Client: My target is the ubiquitin-like protein ATG12 from Halteria grandinella, and my binder is a nanobody.

Target sequence: MDPKQQTDPDFIDDNDDGIEISLNAVGKASKLKTSKIKVKRKHTFQNVITFVRTQLEKGQALKPDQSLFLYINSQFAPSPNERINDLFECFKTQNMLIVNYSITEAWG

Starting nanobody: EVQLVESGGGVVQPGGSLRLSCVASRIGYRLKHVAWYRQTPGNQRDWLATIFSGGSTEYADSVKGRFTVSRDNAKNTVYLQMNSLRPEDTALYYCRDLNNGYWGQGTLVTVSS

Modelled complex:
């Protein structure tokens, strides 16, 4: 029997308290099948980074050794350990946090 | 510096099961977001599954329904339960710490008909 890991899931339904995040592909990055997620306010930005990487790898649009960059607005790349609640309060637009992502091709 | 350590690999007949474990080499290093990959000779590593620190999971279509990733936070361990194994599941299996990018050295699974 699995532990009750689901008592504190990383993502929540619309009826629960949380931060809605819109994920926008930039440049050559592939668009995600799931471009909106809802994350608990206590989680950090690393949760969003991990979600995007996992979805891109699932879609074979990112190799494990490729870099992935996430940023808010045109140039602010939050620290992975920044709390989602703090980012939301500082950068929310239409009651959601808009996060852009891009990939880095090898320099050559 | 941290390495992840996989264990539980071995030789099994088709239709069999194995459970892999993933731990960190450094005492006190907490596993958070972890993913499993596999690799056959001459090929890139293929993503199989991710487990988030809060317990949410995602699976590659090729293993969904046969493989289950889970965690025991008290033991600081992540598991990959592999059921209904097939010869094409023969590979070196890796876990990876997605927070810092640390890899393990892999554990070999051989499914022999």
């Amino acid at each position: 029997m699995d532990p009750k890991q689901q008592t504190d899931p990383d993502f929540i339904d619309d009826n629960d308290d949380g931060i809605e995040i819109s994920l926008n592909a930039v440049g050559k990055a592939s668009k995600l099948k799931t471009s909106k997620i809802k994350v608990k306010r206590k989680h950090t930005f690393q949760n969003v980074i991990t979600f995007v990487r996992t979805q891109l790898e699932k879609g074979q649009a990112l190799k494990p050794d490729q870099s992935l960059f996430l940023y808010i607005n045109s140039q602010f790349a939050p620290s992975p350990n920044e709390r989602i609640n703090d980012l939301f309060e500082c950068f929310k637009t239409q009651n959601m946090l808009i996060v852009n992502y891009s990939i880095t091709e090898a320099w050559g | 510096e941290v390495q992840l350590v996989e264990s539980g690999g071995g030789v099994v007949q088709p239709g069999g099961s194995l459970r892999l474990s993933c731990v960190a080499s450094r005492i006190g290093y907490r596993l958070k977001h972890v993913a499993w990959y596999r690799q056959t000779p001459g090929n890139q590593r293929d993503w199989l599954a991710t487990i988030f620190s809060g317990g949410s999971t995602e699976y590659a279509d090729s293993v969904k329904g046969r493989f289950t990733v889970s965690r025991d936070n008290a033991k600081n361990t992540v598991y990959l339960q592999m059921n209904s194994l097939r010869p094409e599941d023969t590979a070196l299996y890796y876990c990876r710490d997605l927070n810092n990018g640390y890899w393990g050295q892999g554990t070999l699974v051989t499914v022999s008909s």

How does it sit?

Consultant: Every structure and outcome here is predicted, and none is measured. Numbering runs sequentially along each chain, with no antibody scheme.

The nanobody lies against a target helix and nearby loops. Its CDR1 His33 rests on target Gln46 and Thr50, while CDR2 meets target Asp10, Phe11 and the helix. In the framework, Tyr37 hydrogen-bonds to target Glu57, and Trp47 covers target Thr54, Glu57 and Lys58. CDR3 reaches target Gln46 and Pro64.

Client: What happens when the nanobody takes His33Arg, Ser53Tyr and Gly54His?

Consultant: Predicted binding is much weaker. Binder His33 lies against the helix, Ser53 grazes target Asp10, and Gly54 bonds to that aspartate through its backbone. All three become larger, which may crowd the site, but the candidate has no reliable pose in which to see new contacts.

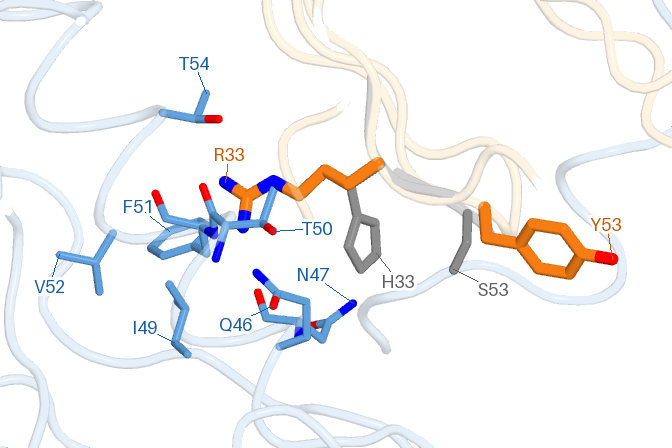
His33Arg and Ser53Tyr overlaid on the earlier pose near target Gln46, Asn47 and Thr50, with old side chains gray, new ones orange and target residues blue. The close-ups each come from a single predicted structure, whose polar contacts are dashed; some don't hold up in repeat predictions, and the text doesn't count them.

Client: And Phe52Asn, Ser53His and Leu98His?

Consultant: Computed binding drops sharply, and the placement becomes uncertain. Binder Phe52 nestles against target Asp10, Phe11, Thr50 and Phe51, a partly aromatic patch that a small polar asparagine probably covers poorly. Binder Ser53 and Leu98 make only glancing contact, though their swaps could matter too.

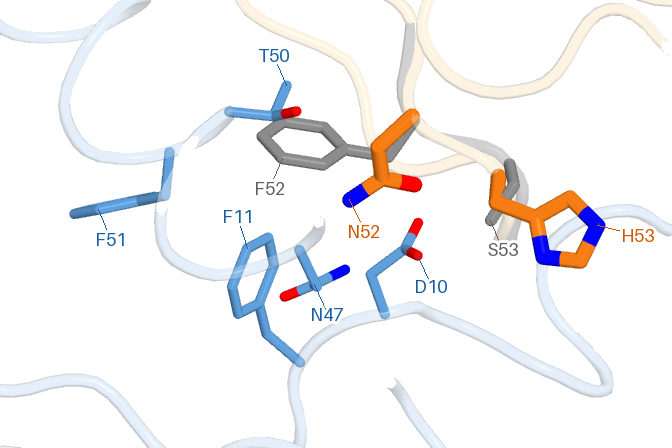
Phe52Asn and Ser53His overlaid on the earlier pose near target Asp10, Phe11 and Phe51.

Client: What about Phe52Ile, Ser53Arg and Tyr59Phe?

Consultant: The modelled interaction gets far weaker, with no dependable pose. Isoleucine keeps binder position 52 hydrophobic but lacks a flat ring to lay against the target's phenylalanines. I can't separate that from the long arginine at 53, or the lost hydroxyl at 59, which skims target Lys58.

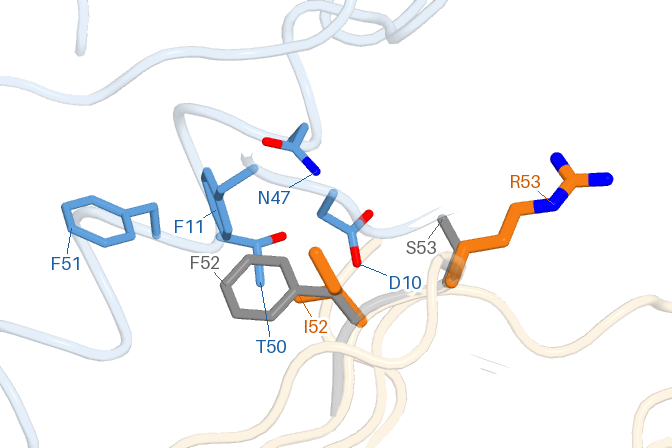
Phe52Ile and Ser53Arg overlaid on the earlier pose near target Phe11, Thr50 and Phe51.

Client: How does a candidate with Tyr59Leu, Arg96Tyr and Asn99Tyr fare?

Consultant: The predicted effect is strongly negative. Binder Arg96 sits near target Arg53, so removing its charge might ease repulsion, but it also hydrogen-bonds to the backbone of target Pro64. Binder Asn99 rests on target Gln46. The tyrosines may fit poorly, though no trustworthy pose shows what they or the leucine do.

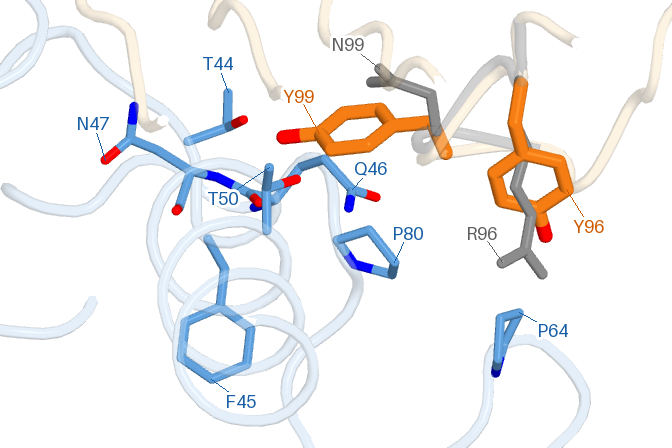
Asn99Tyr and Arg96Tyr overlaid on the earlier pose near target Gln46 and Pro64.

Client: Suppose we take His33Lys, Ser53Asp and Ser56Leu.

Consultant: Computed binding goes down a long way, leaving the pose unresolved. Binder Ser56 hydrogen-bonds with target Asp10, and leucine has no polar side chain to offer there. The new aspartate could repel Asp10, while lysine removes the ring that binder position 33 presents to the helix.

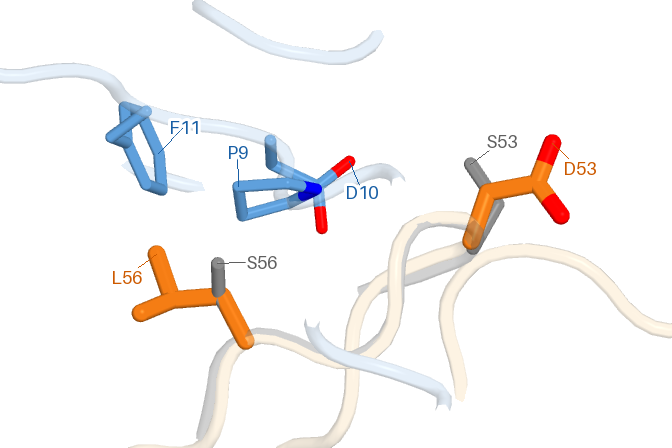
Ser56Leu and Ser53Asp overlaid on the earlier pose near target Pro9, Asp10 and Phe11.

Client: What do Ser56Asn, Glu58Pro and Leu98Tyr do?

Consultant: They make predicted binding much weaker, with no convincing placement. Binder Glu58 forms a salt bridge with target Lys58 and a hydrogen bond to target Gln55. Proline can supply neither and may distort the strand. That is a plausible cause, although the swaps at 56 and 98 aren't tested separately.

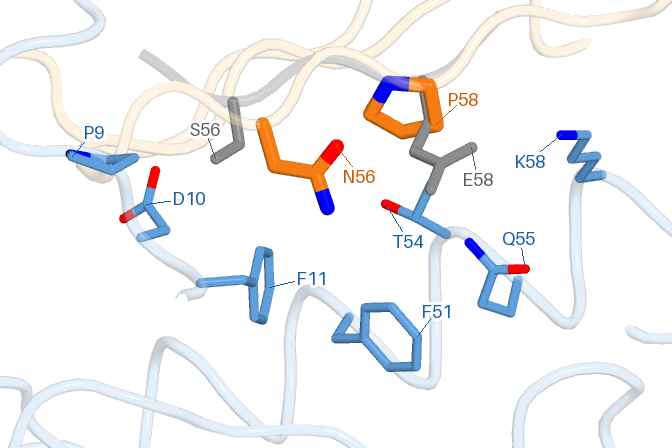
Ser56Asn and Glu58Pro overlaid on the earlier pose near target Asp10, Gln55 and Lys58.

Client: And Gly54Ser, Glu58Trp and Leu98Met?

Consultant: Again the modelled interaction gets far weaker, and the new contacts are uncertain. Tryptophan puts a large neutral ring where the binder's acid pairs with target Lys58. Serine may also restrict the turn in which binder Gly54 meets target Asp10. Methionine is a milder change at a lightly touching position.

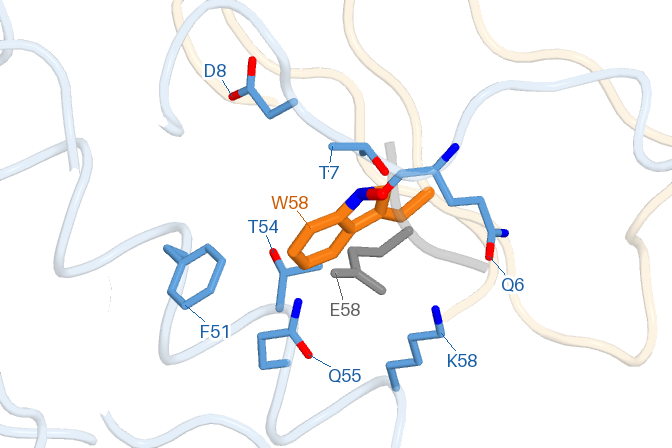
Glu58Trp with target Thr54, Gln55 and Lys58.

Client: How about Gly54Thr, Ser56Gly and Tyr59Leu?

Consultant: The predicted effect is heavily negative, without a settled pose. Binder Gly54 and Ser56 both bond to target Asp10. Making one branched and stripping the other of its side chain could reshape that turn. The binder also loses the Tyr59 ring that brushes target Lys58.

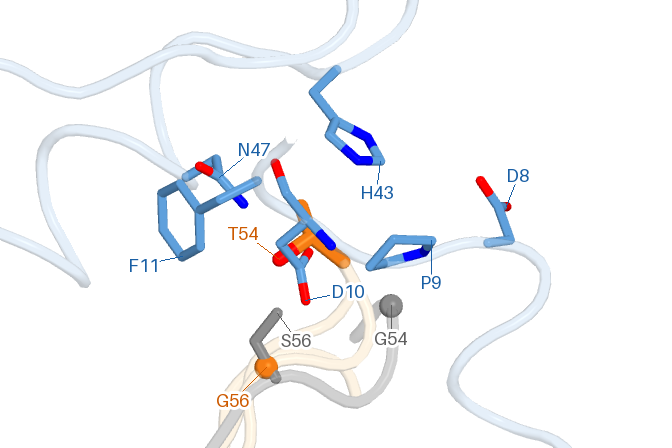
Ser56Gly and Gly54Thr overlaid on the earlier pose near target Pro9, Asp10 and Phe11.

Client: What comes of His33Phe, Ser56Asn and Asn99Glu?

Consultant: Predicted binding is stronger, and this candidate becomes the running best. Binder Phe33 keeps the contacts with target Gln46 and Thr50 and adds Asn47, so a larger, less polar ring may cover the helix better. Binder Glu99 still rests on target Gln46.

The pose shifts. Binder Asn56 lies against target Thr7, giving up the serine's contacts with Asp10 and Phe11, and binder Phe52 and Gly54 also lose Asp10. The original bonds there therefore look dispensable. No single swap can take the credit, and Ser56Asn also appears in the much weaker candidate with Glu58Pro.

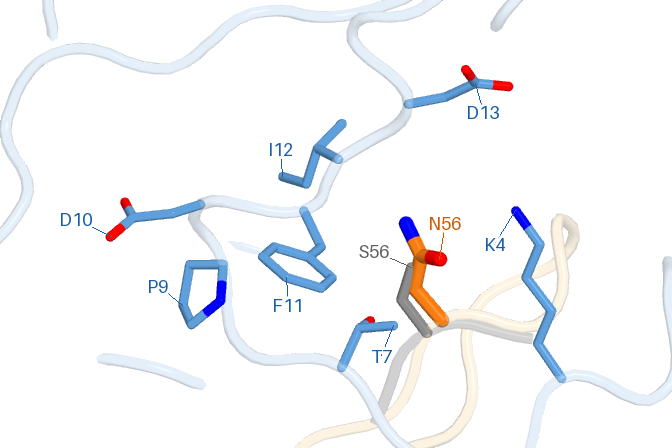
Ser56Asn with target Thr7, Pro9, Asp10 and Phe11.

Client: On that design, what about Thr50Ser, Glu58Leu and Arg96Asp?

Consultant: Computed binding falls steeply, and no clear pose emerges. Aspartate at binder position 96 might attract target Arg53, but cannot make the arginine's side-chain bond to a backbone carbonyl. Leucine forfeits the salt bridge to target Lys58. Serine keeps the hydroxyl of binder Thr50, which bonds to target Thr54, but offers less surface for packing.

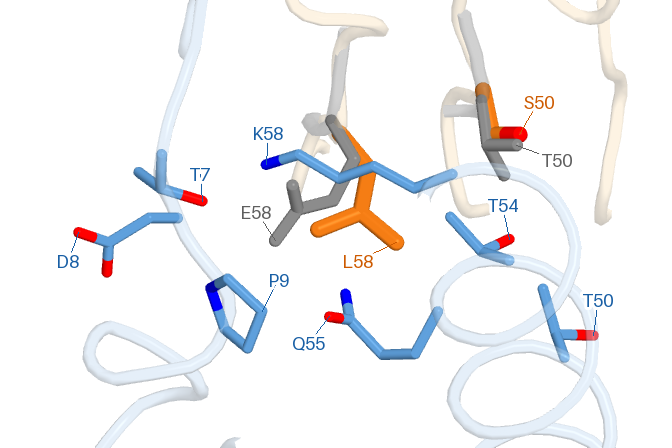
Glu58Leu and Thr50Ser overlaid on the earlier pose near target Thr54, Gln55 and Lys58.

Client: And Phe33His, Phe52Tyr and Glu58Asp?

Consultant: The modelled interaction gets much weaker, with the placement in doubt. Histidine undoes the change at binder position 33, and tyrosine adds a hydroxyl to the ring lying on target Thr50 and Phe51, where it may not fit. Aspartate shortens the side chain facing target Lys58 but keeps its charge. These contacts don't single out a cause.

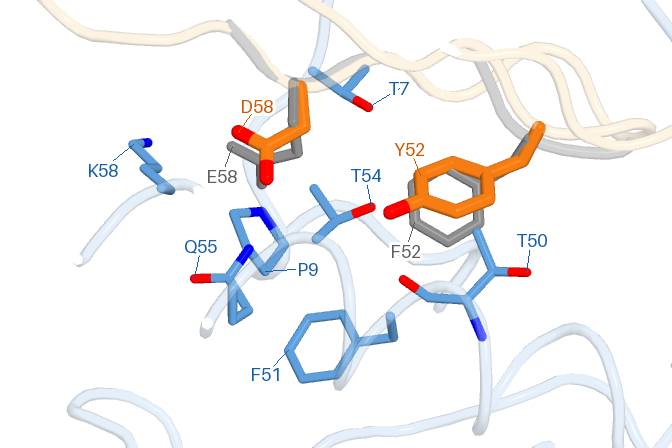
Glu58Asp and Phe52Tyr overlaid on the earlier pose near target Phe51, Gln55 and Lys58.

Client: What happens with Gly55Val, Asn56Glu and Thr57Lys?

Consultant: Predicted binding is about the same, so the running best stays. Beforehand, binder Gly55 skims target Lys4, Asn56 touches target Thr7, and Thr57 has no lasting contact. The pose shifts, and none of the replacements holds on to the target. This stretch of CDR2 apparently contributes little in this design.

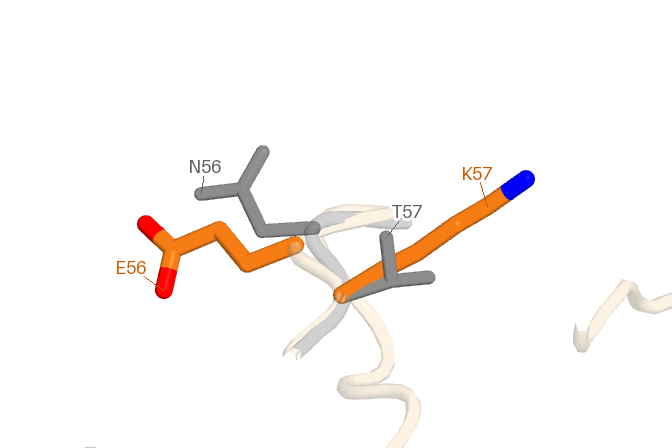
Asn56Glu and Thr57Lys, with the old binder overlaid on the new pose and no target residue close enough to draw.

Client: What about Glu58Asp, Asn100Gly and Gly101Leu?

Consultant: Computed binding goes up, making this the running best. Binder Asp58 keeps the bonds to target Gln55 and Lys58 and the contact with Thr54, and now lies against Lys58 in place of Pro9. Binder Lys64 also no longer sits near the like-charged target Lys58.

In CDR3, Gly100 stays off the target, like the asparagine before it, and Leu101 just reaches target Arg53. The unchanged binder Leu98 gains a backbone hydrogen bond to target Gln46 and settles against Arg53. The swaps may let the loop seat better, but their shares are unknown. Aspartate at 58 is evidently tolerated here, which casts suspicion on its earlier companions, Phe33His and Phe52Tyr.

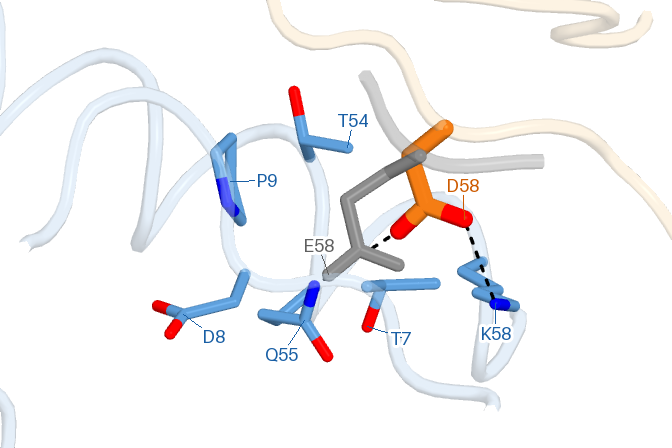
Glu58Asp with target Thr54, Gln55 and Lys58.

Client: From there, how do Gly55Lys, Asn56Ser and Arg96Ser fare?

Consultant: The predicted effect is strongly negative, and the pose is unreliable. Binder Gly55 has no lasting contact, while Asn56 now bonds to the backbone of target Asp8 and touches Pro9. Binder Arg96 shows only its unfavorable proximity to target Arg53, yet every candidate replacing it fares badly. It may support the nanobody's own structure, but the contacts don't establish that.

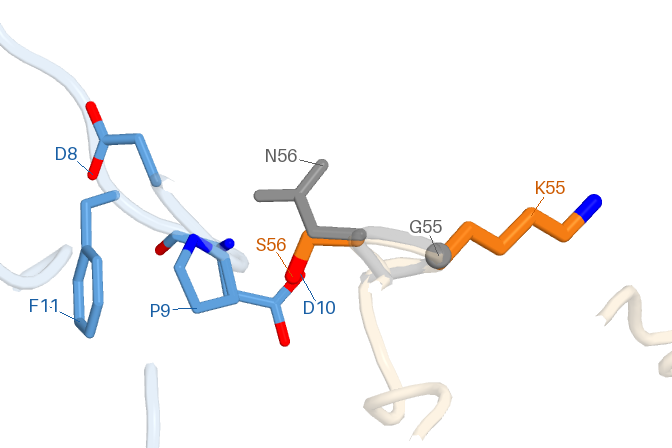
Asn56Ser and Gly55Lys overlaid on the earlier pose near target Asp8, Pro9 and Asp10.

Client: And Phe33Tyr, Leu98Ala and Leu101Phe?

Consultant: Predicted binding is far weaker, with no firm placement. Alanine could keep binder Leu98's backbone bond to target Gln46, but would offer little surface to Arg53. Tyrosine adds a hydroxyl where binder Phe33 meets the helix, and phenylalanine adds bulk near target Arg53. Any of these could contribute.

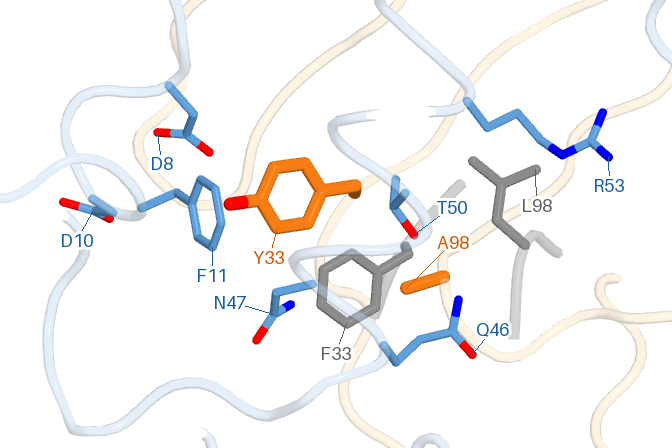
Phe33Tyr and Leu98Ala with target Gln46, Asn47, Thr50 and Arg53.

Client: What do Phe33His, Phe52Ile and Asp58Gly give?

Consultant: Computed binding goes down markedly, and the pose can't be trusted. The binder gives up both phenylalanine rings flanking target Thr50, along with the acid that engages target Gln55 and Lys58. Packing and charge pairing probably suffer together.

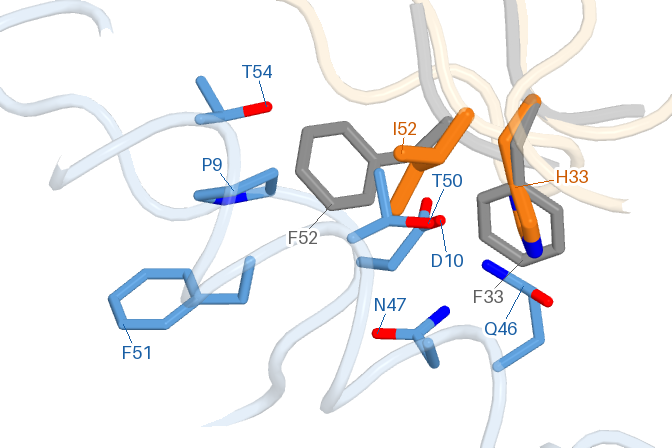
Phe52Ile and Phe33His overlaid on the earlier pose near target Gln46, Thr50 and Phe51.

Client: Which design is best overall?

Consultant: The one carrying His33Phe, Ser56Asn, Glu58Asp, Asn99Glu, Asn100Gly and Gly101Leu. Its predicted binding is much stronger than the starting design's, and its interface is modelled with confidence.

Final nanobody: EVQLVESGGGVVQPGGSLRLSCVASRIGYRLKFVAWYRQTPGNQRDWLATIFSGGNTDYADSVKGRFTVSRDNAKNTVYLQMNSLRPEDTALYYCRDLEGLYWGQGTLVTVSS

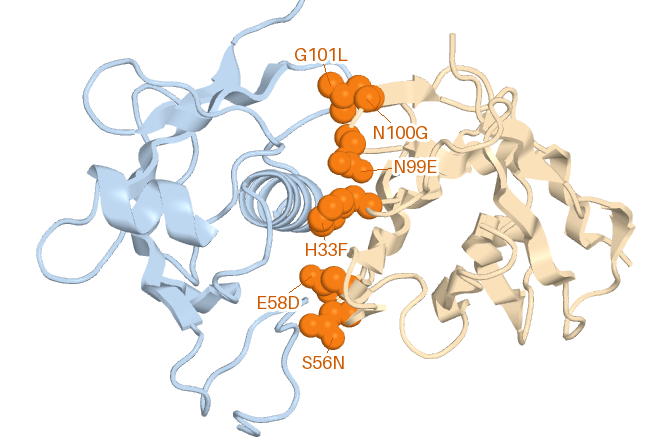
The whole final complex, with the target pale blue, the binder pale orange and side chains that differ from the start as orange spheres.

Client: So what does this target want from a binder?

Consultant: The predictions favor covering the target helix from Gln46 to Lys58. That means phenylalanines at binder positions 33 and 52 around target Thr50, an acid at binder position 58 facing target Gln55 and Lys58, and Leu98 against target Arg53. Binder Thr50 and Tyr37 supply hydroxyls for target Thr54 and Glu57, with Trp47 packed alongside, though those two framework residues are never varied. The hold on the target's loop around Asp10 looks more adaptable.

The predictions disfavor candidates that remove the acid at binder position 58 or replace binder Phe52, Arg96 or Leu98, as well as those enlarging binder Ser53 or Gly54. Because the swaps always come in groups, each of these preferences remains an inference.